User: The target is a glycosyl transferase family 1 domain-containing protein from an Acidobacteriota bacterium.

Target sequence: MGRRGSRRTFRVVETALPRLLTTWPDLQLVLVGSGDDRAWLEDFAQKNGVERHVHFLSGLSNAELAACYRACEIFALPSRGEGFGLVYLEAMACGKPVIGGSHGGAPELIQDGVTGYLVPHGDPIQLATAIRTLLADPQHGRAMGARGRQTVDHEYRFQNFVKALKKILRDQCES

Starting minibinder: MSILAKYIFLKVLKKEAKDGNKEILKKIWEMVEKAEEAAEESEIARDEVLAEGFLYLLENSKHPEYKKYLGLKPNQ

Computed backbone of the complex, before any changes:
């Protein structure tokens, strides 16, 4: 069973790849981004003999990016950055299991073990463990992705969105 | 209005609320109430009001890291 990619996770995700390939030799890693760290990532891939399993994509249209989300089996961005919430939402809206960092913005969107996994940033071993769990049981991964999509669709329906806006505003209007 | 835009809306509004920017919050409150009234008539009308609120928030926020989303169209 072929497996497609992850988005915008760089050194940590690539570092996890060599051990995963011993069990899943057809695994492919897709890195989508600006390419700011590309030289390091290409050097790492060559030094570890995995360059045939790593693909760098940049300059994608919105339609091409959406196709990447739909084609992937697992989305992983084990980052502590708070600016990455959008990428988790994009993957969850496509029904994909997500792996996020246990700090930062990901815990606000991912329920660990239910809609995805939360792993420490900079830890390729725990990242690989989460990926193995999903690769070993694809039906579990698809169910996790479906729960993520349902959660996002429900939470952002008009009534729930307006309720969330009003809660923020009421806390300030009464002061 | 896309899920992504709604997420940004909430994040920026929380930051403005934390900063105590009452002029922005009052304007957004008015626009939310207007969107609820429009929702009785059509989903298109309500979403246009929410998109107006989103643009106002991004243009007037003191958090410039979110201004890059001014190009995020409401139905794209």
């Amino acid at each position: 069973m072929g497996r497609r990619g992850s988005r915008r996770t760089f050194r940590v995700v690539e570092t996890a790849l060599p051990r995963l390939l011993t069990t899943w030799p057809d695994l492919q890693l897709v890195l989508v981004g600006s390419g700011d760290d590309r030289a390091w990532l290409e050097d790492f891939a060559q030094k570890n003999g995995v360059e045939r399993h790593v693909h760098f994509l940049s300059g994608l249209s919105n339609a091409e990016l959406a196709a990447c989300y739909r084609a992937c089996e697992i989305f992983a961005l084990p980052s502590r950055g708070e600016g990455f919430g959008l990428v988790y939402l994009e993957a969850m809206a496509c029904g994909k299991p997500v792996i996020g960092g246990s700090h930062g913005g990901a815990p606000e969107l991912i329920q660990d073990g239910v809609t995805g996994y939360l792993v420490p940033h900079g830890d390729p071993i725990q990242l690989a463990t989460a990926i193995r769990t999903l690769l070993a049981d694809p039906q579990h991964g698809r169910a996790m992705g479906a729960r993520g999509r349902q959660t996002v669709d429900h939470e952002y329906r008009f009534q729930n969105f307006v309720k969330a806006l009003k809660k923020i505003l009421r806390d300030q209007c009464e002061s | 209005m896309s899920i992504l835009a709604k997420y940004i809306f909430l994040k920026v509004l929380k930051k403005e609320a934390k900063d105590g920017n009452k002029e922005i919050l009052k304007k957004i409150w008015e626009m939310v109430e207007k969107a609820e009234e429009a929702a009785e008539e059509s989903e298109i009308a309500r979403d246009e009001v929410l998109a107006e609120g989103f643009l106002y928030l991004l243009e007037n926020s003191k958090h410039p890291e979110y201004k890059k989303y001014l190009g995020l169209k409401p139905n794209q």

Model: All structures and binding changes here come from a model's prediction of each mutant's interface, not from measurement.

User: What does arginine in place of the binder's Leu13 do?

Model: Leu13, in helix 1, rests against target Leu165, Ile168 and Leu169. The replacement is predicted to be severely damaging. No reliable binding pose emerges, probably because this hydrophobic patch accommodates a charge poorly. The starting design remains the incumbent.

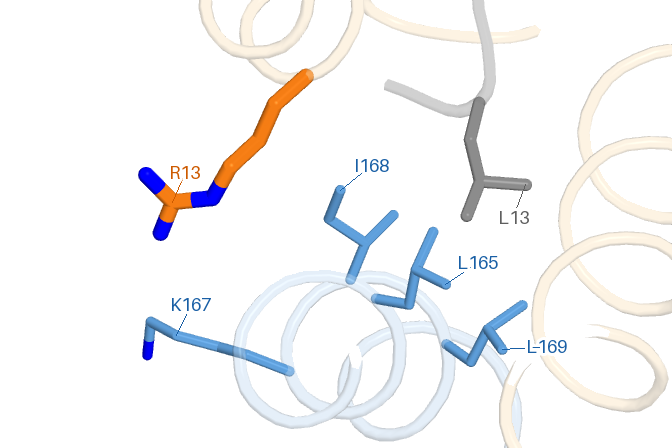
Arginine (orange) in place of Leu13 (gray), overlaid on the earlier pose beside target Leu165, Ile168 and Leu169 (blue). The close-ups each come from a single predicted structure, whose polar contacts are dashed; the discussion ignores those that don't recur across predictions.

User: What about arginine in place of Tyr7, glutamine in place of Leu10 and isoleucine in place of Val32?

Model: On the target, Tyr7 touches Gly85, Leu86, Leu89, Leu109 and Tyr156; Leu10 touches Phe161, Ala164 and Leu165; and Val32, from helix 2, meets Leu165 and Lys166. This mutant is predicted to be advantageous and becomes the incumbent. Arg7 keeps most of the packing while adding a salt bridge to target Glu108 and a hydrogen bond to the backbone of target Phe84. Gln10 hydrogen-bonds to target Tyr156, and Ile32 also reaches target Val162. The polar links plausibly help, though no replacement can be credited alone.

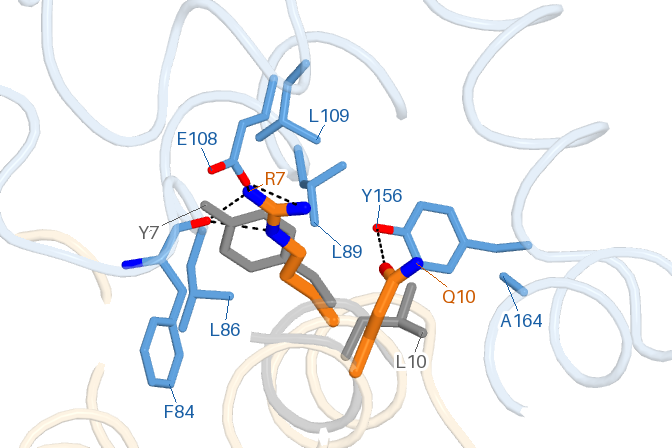
Arginine in place of Tyr7 and glutamine in place of Leu10, near target Phe84, Glu108 and Tyr156.

User: And isoleucine in place of Arg46?

Model: Arg46, in helix 3, leans on target Phe158. The change is predicted to be damaging, so the incumbent stays. Ile46 still touches that ring, but binder Ala35 no longer does, while binder Glu36 gains packing against target Lys166. These small shifts offer no clear explanation.

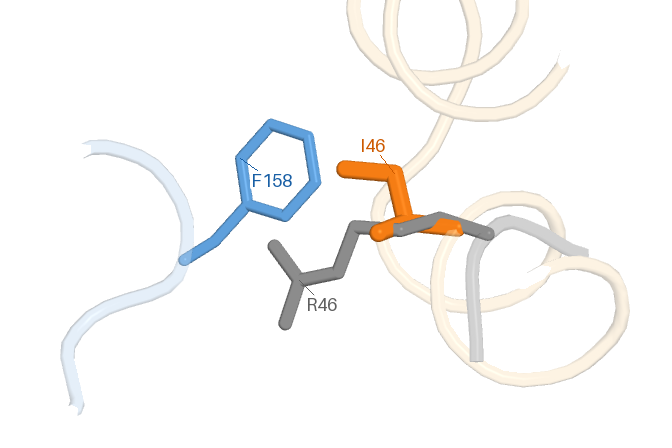
Isoleucine in place of Arg46, beside target Phe158.

User: How about asparagine in place of Lys6, threonine in place of Ala17 and leucine in place of Ile32?

Model: Lys6 hydrogen-bonds to the backbone of target Tyr156 and lies against it and Phe161. Ala17 grazes target Ile168 and Gln172, and Ile32 contacts target Val162, Leu165 and Lys166. Predicted to be heavily damaging, the set is dropped. Asn6 lacks the hydrogen bond and Leu32 loses Val162, which may outweigh Thr17's firmer contact.

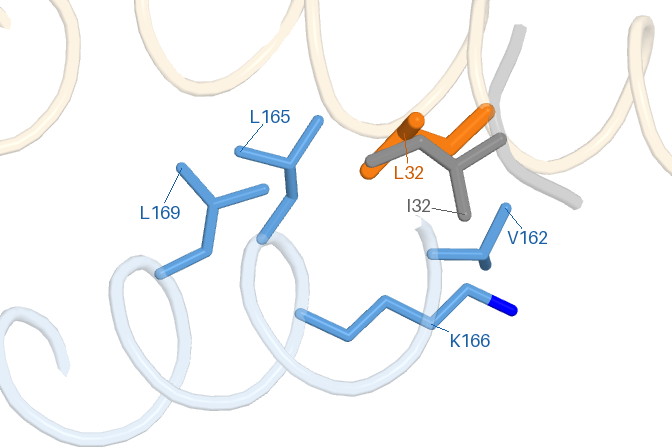
Leucine in place of Ile32, near target Val162, Leu165 and Lys166.

User: What follows from isoleucine in place of Leu4, glutamate in place of Tyr66 and alanine in place of Lys68?

Model: Leu4 touches target Leu86, Leu89 and Glu90. In helix 4, Tyr66 meets target Phe84, while Lys68 has no stable partner. The mutant is predicted to be tolerated, about level with the incumbent, which stays. Ile4 keeps the same neighbours and Glu66 only brushes Phe84, suggesting that the ring at 66 is dispensable.

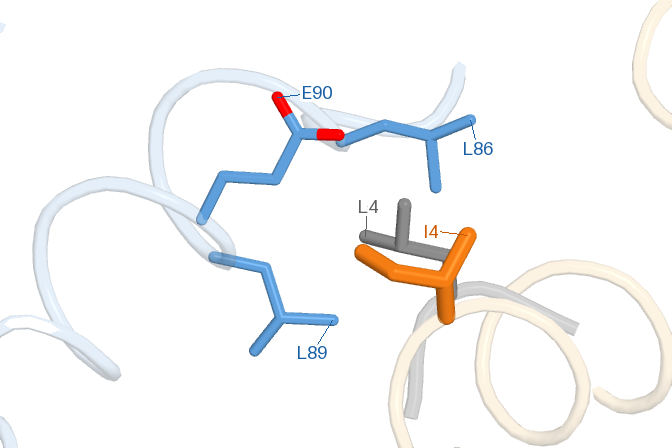
Isoleucine in place of Leu4, beside target Leu86, Leu89 and Glu90.

User: What about aspartate in place of Arg7?

Model: Arg7 links to target Glu108 and the Phe84 backbone while lying among leucines and Tyr156. Aspartate is predicted to be severely damaging and is not kept. The binder has no dependable placement, probably because a short acid forfeits the packing and repels Glu108.

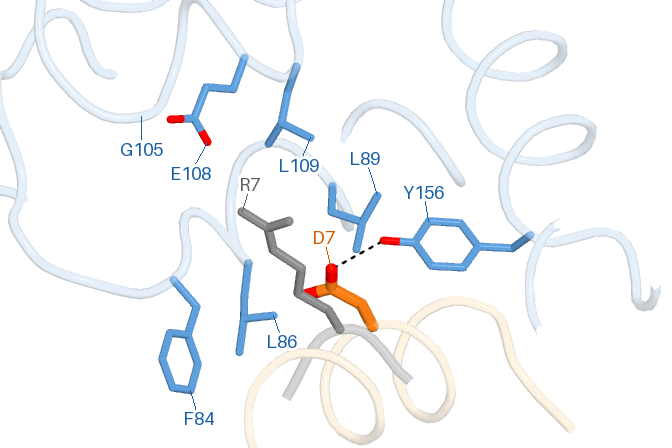
Aspartate in place of Arg7, with target Phe84, Glu108 and Tyr156.

User: And tyrosine in place of Ile8, threonine in place of Phe9 and isoleucine in place of Leu13?

Model: On the target, Ile8 covers Phe84 and Leu86, Phe9 covers Phe161 and Leu165, and Leu13 covers Leu165, Ile168 and Leu169. The incumbent holds, as this trio is predicted to be very damaging. The pose becomes uncertain; reshaping so much of helix 1's hydrophobic face may spoil its fit.

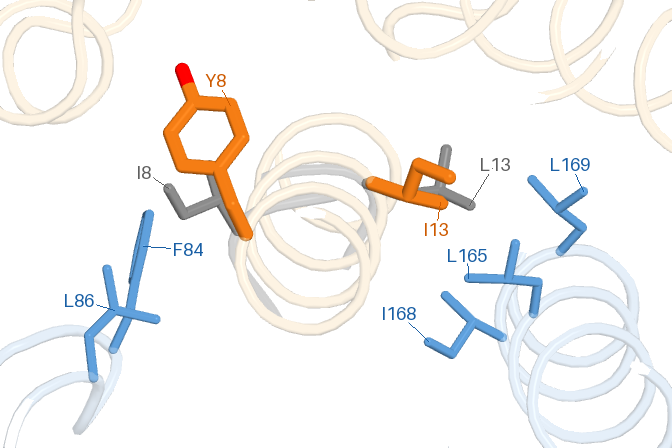
Isoleucine in place of Leu13 and tyrosine in place of Ile8, near target Phe84, Leu86 and Leu165.

User: How does glutamate in place of Lys6 fare, with methionine in place of Phe9 and valine in place of Lys22?

Model: Lys6 bonds to the target's Tyr156 backbone and shares target Phe161 with Phe9, while Lys22, in helix 2, makes no lasting contact. The combination is predicted to be strongly damaging and is discarded. No trustworthy complex results, perhaps because both the lysine's hydrogen-bond donor and the aromatic ring are gone.

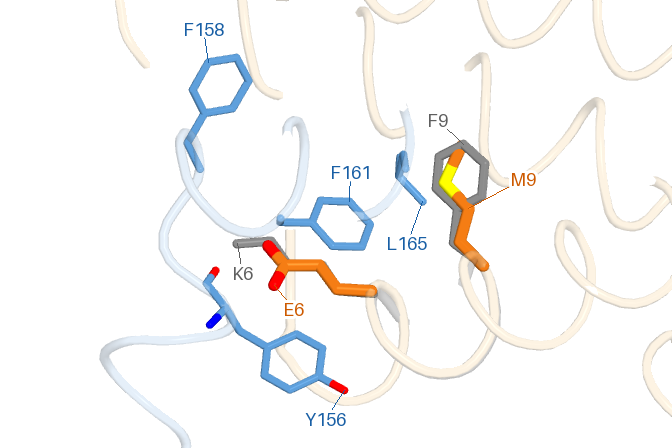
Glutamate in place of Lys6 and methionine in place of Phe9, overlaid on the earlier pose near target Tyr156 and Phe161.

User: What of methionine in place of Arg7, alanine in place of Lys14 and glutamate in place of Lys68?

Model: Arg7 makes polar links to target Glu108 and Phe84, Lys14 touches target Ile168, and Lys68 has no regular partner. These are predicted to be severely damaging, leaving the incumbent unchanged. The binder shifts, Ala14 retains Ile168, and Met7 packs without either polar link. Greasy contact alone seems insufficient at position 7.

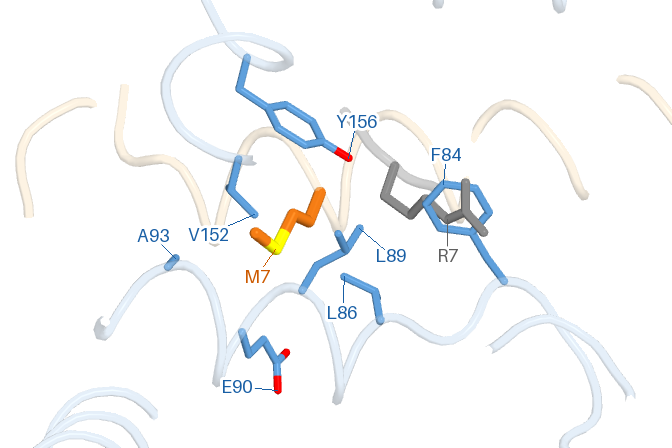
Methionine in place of Arg7, among target Leu86, Leu89, Glu90 and Tyr156.

User: And leucine in place of Asn75?

Model: Asn75 sits in the binder's tail loop without a consistent target contact. Leucine is predicted to be advantageous, giving a new incumbent. It finds no steady partner either, and binder Tyr69 loses target Leu86, so the contacts do not explain the gain.

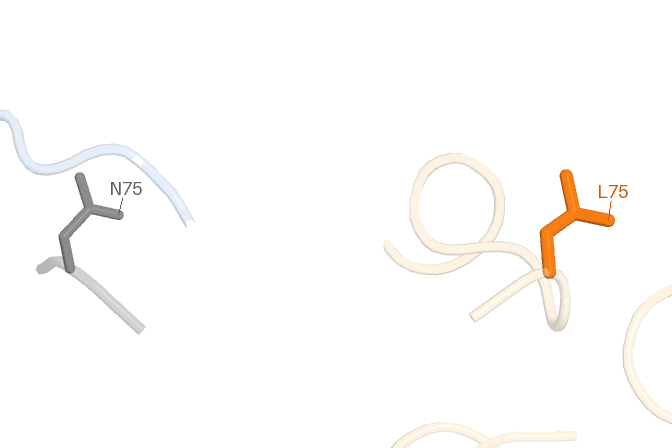
Leucine in place of Asn75, with the old binder overlaid on the new pose.

User: What about glutamate in place of Lys11, glutamine in place of Ala35 and valine in place of Arg46?

Model: Lys11 touches target Phe84 and forms a salt bridge with target Glu108; Ala35 and Arg46 both meet target Phe158. The mutant is predicted to be damaging and is set aside. Glu11 puts a like charge near Glu108, binder positions 35, 36 and 39 lose Phe158, and Gln10 loses its hydrogen bond. Repulsion and looser packing may both contribute.

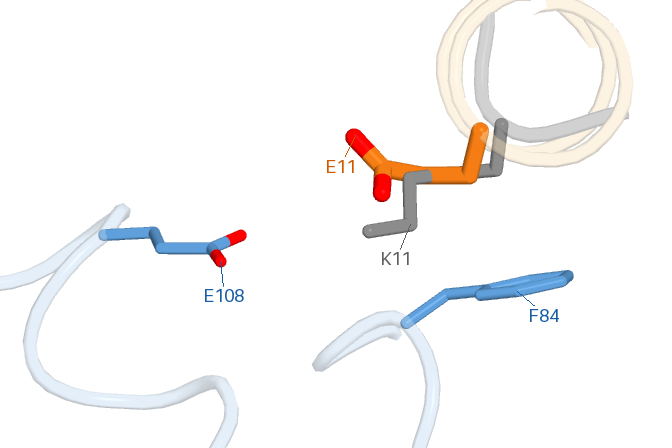
Glutamate in place of Lys11, beside target Phe84 and Glu108.

User: How about tyrosine in place of Arg7, leucine in place of Gln10 and serine in place of Ala51?

Model: Arg7 pairs with target Glu108 and Gln10 with target Tyr156, while Ala51, in helix 3, lacks a stable contact. The replacements are predicted to be highly damaging, and none is kept. Tyr7 preserves the bond to target Phe84's backbone and Leu10 packs more widely, but the salt bridge and Gln10's hydrogen bond vanish. Extra packing apparently does not compensate.

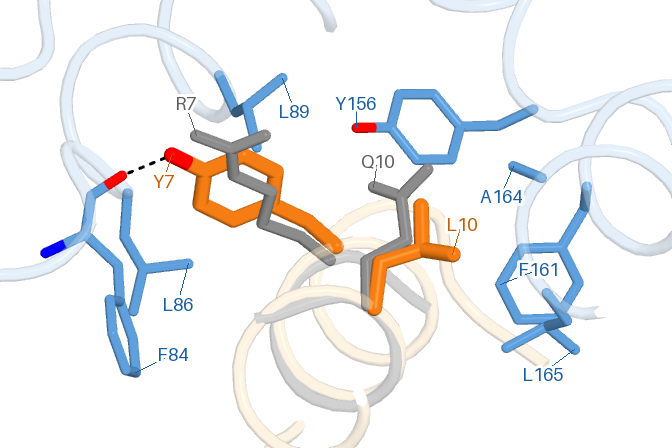
Tyrosine in place of Arg7 and leucine in place of Gln10, near target Phe84, Tyr156 and Phe161.

User: And alanine in place of Arg7, glutamine in place of Leu13 and histidine in place of the binder's Tyr69?

Model: On the target, Arg7 engages Glu108 and nearby leucines, Leu13 the patch around Ile168, and Tyr69 the Phe84 ring. This mutant is predicted to be severely damaging, so the incumbent stands. No convincing pose appears, consistent with the single replacements at 7 and 13.

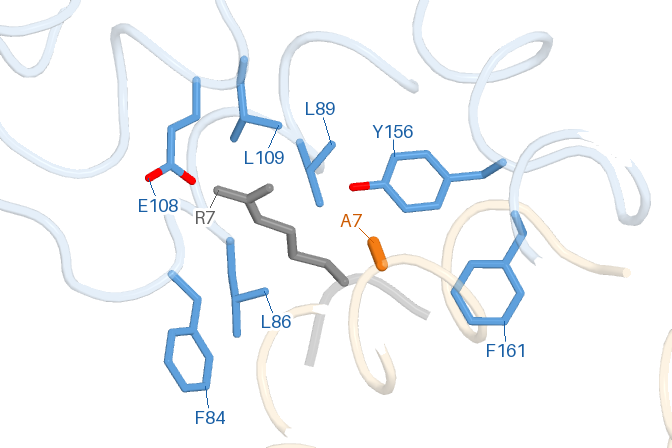
Alanine in place of Arg7, overlaid on the earlier pose near target Leu86, Glu108 and Tyr156.

User: What happens with tyrosine in place of Phe9, methionine in place of Leu13 and serine in place of Glu36?

Model: Phe9 and Leu13 share target Leu165, while Glu36, in helix 2, touches target Phe158 and forms a salt bridge with target Lys166. The changes are predicted to be very damaging and go no further. Tyr9 keeps its partners, but Met13 loses Leu165, Ser36 loses the bridge, and helix 2 loses its contacts with Phe158. Any of these could matter.

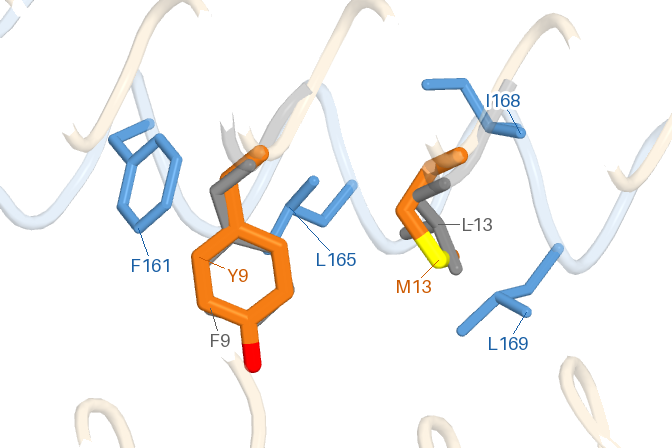
Methionine in place of Leu13 and tyrosine in place of Phe9, near target Phe161, Leu165 and Ile168.

User: What about methionine in place of Lys6, leucine in place of Glu36 and arginine in place of binder Tyr69?

Model: Their target partners include Tyr156, Lys166 and Phe84, respectively. Predicted to be strongly damaging, this mutant leaves the incumbent in place. Its docking is unresolved, possibly because neither the hydrogen bond from position 6 nor the salt bridge from 36 can form.

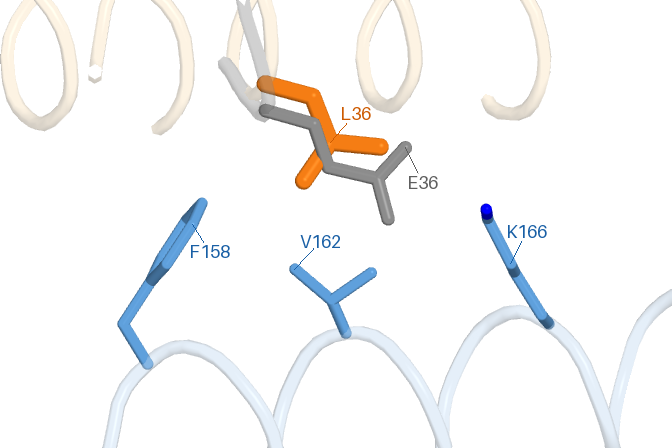
Leucine in place of Glu36, near target Phe158, Val162 and Lys166.

User: And valine in place of Leu4, arginine in place of Leu55 and phenylalanine in place of binder Tyr69?

Model: Leu4 touches target Leu86, Leu89 and Glu90, Leu55 in helix 3 has no steady partner, and Tyr69 meets target Phe84. Together they are predicted to be advantageous, and this mutant becomes the incumbent. Val4 gives up Leu89, Phe69 keeps Phe84, and Arg55 remains unpartnered. Binder Leu75 now settles against the target's Asn62, Leu65 and Tyr69, which may explain the gain, though the responsible replacement is unclear.

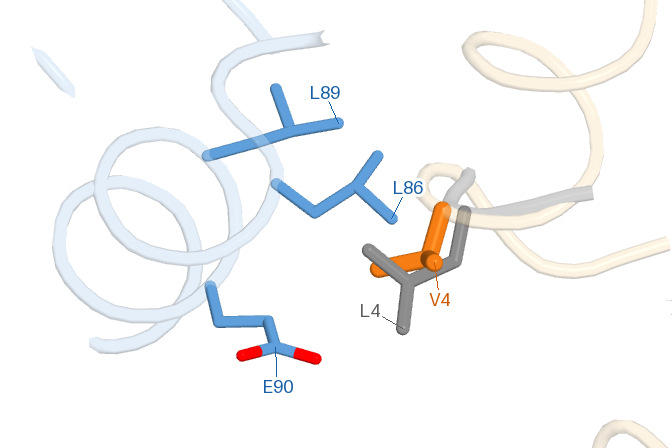
Valine in place of Leu4, beside target Leu86, Leu89 and Glu90.

User: How about leucine in place of Phe9, tyrosine in place of Lys11 and tryptophan in place of Leu50?

Model: On the target, Phe9 touches Phe161 and Leu165, Lys11 engages Phe84 and Glu108, and Leu50, from helix 3, meets Phe158 and Phe161. The set is predicted to be severely damaging and is not adopted. Trp50 also reaches target Val162 and Leu165, but helix 2 loses contacts with Phe158 and Val162, suggesting crowding. Tyr11 also forfeits the salt bridge.

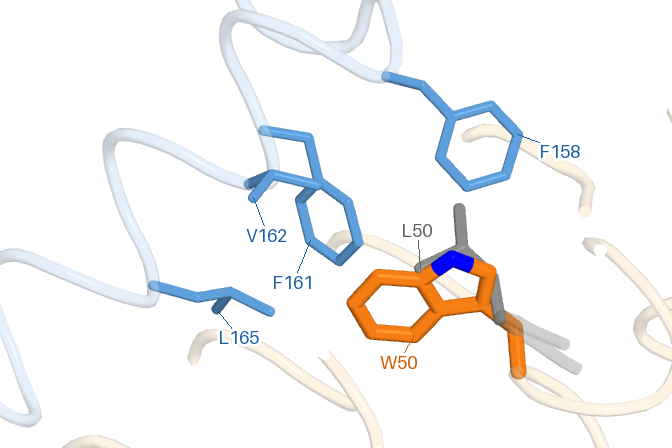
Tryptophan in place of Leu50, among target Phe158, Phe161, Val162 and Leu165.

User: Which design is best overall, and what does this target want?

Model: The incumbent carrying Val4, Arg7, Gln10, Ile32, Arg55, Phe69 and Leu75 is predicted to bind far better than the start, with a confidently modelled interface.

Its sequence: MSIVAKRIFQKVLKKEAKDGNKEILKKIWEMIEKAEEAAEESEIARDEVLAEGFRYLLENSKHPEYKKFLGLKPLQ

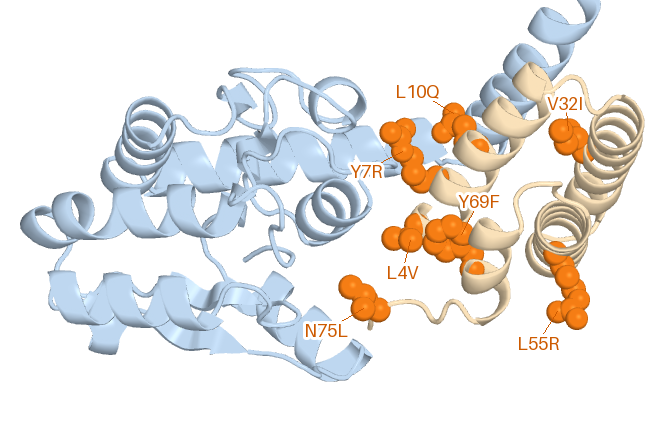
The final complex, with the target pale blue, the binder pale orange and changed side chains as orange spheres.

The predictions favor a helix 1 that combines polar anchors with hydrophobic packing: Arg7 and Lys11 facing target Glu108, Lys6 and Gln10 hydrogen-bonding to target Tyr156, and Ile8, Phe9 and Leu13 covering nonpolar surface. Support is clearest for positions 7 and 13, each changed alone; the others are inferred from combinations. Elsewhere, they favor an acid at 36 opposite target Lys166, moderate-sized hydrophobic residues at 32 and 50, Ala35 and Arg46 beside target Phe158, an aromatic at 69, and leucine at 75. They disfavor acids near Glu108, charge at 13, and trading salt bridges or hydrogen bonds for hydrophobic bulk.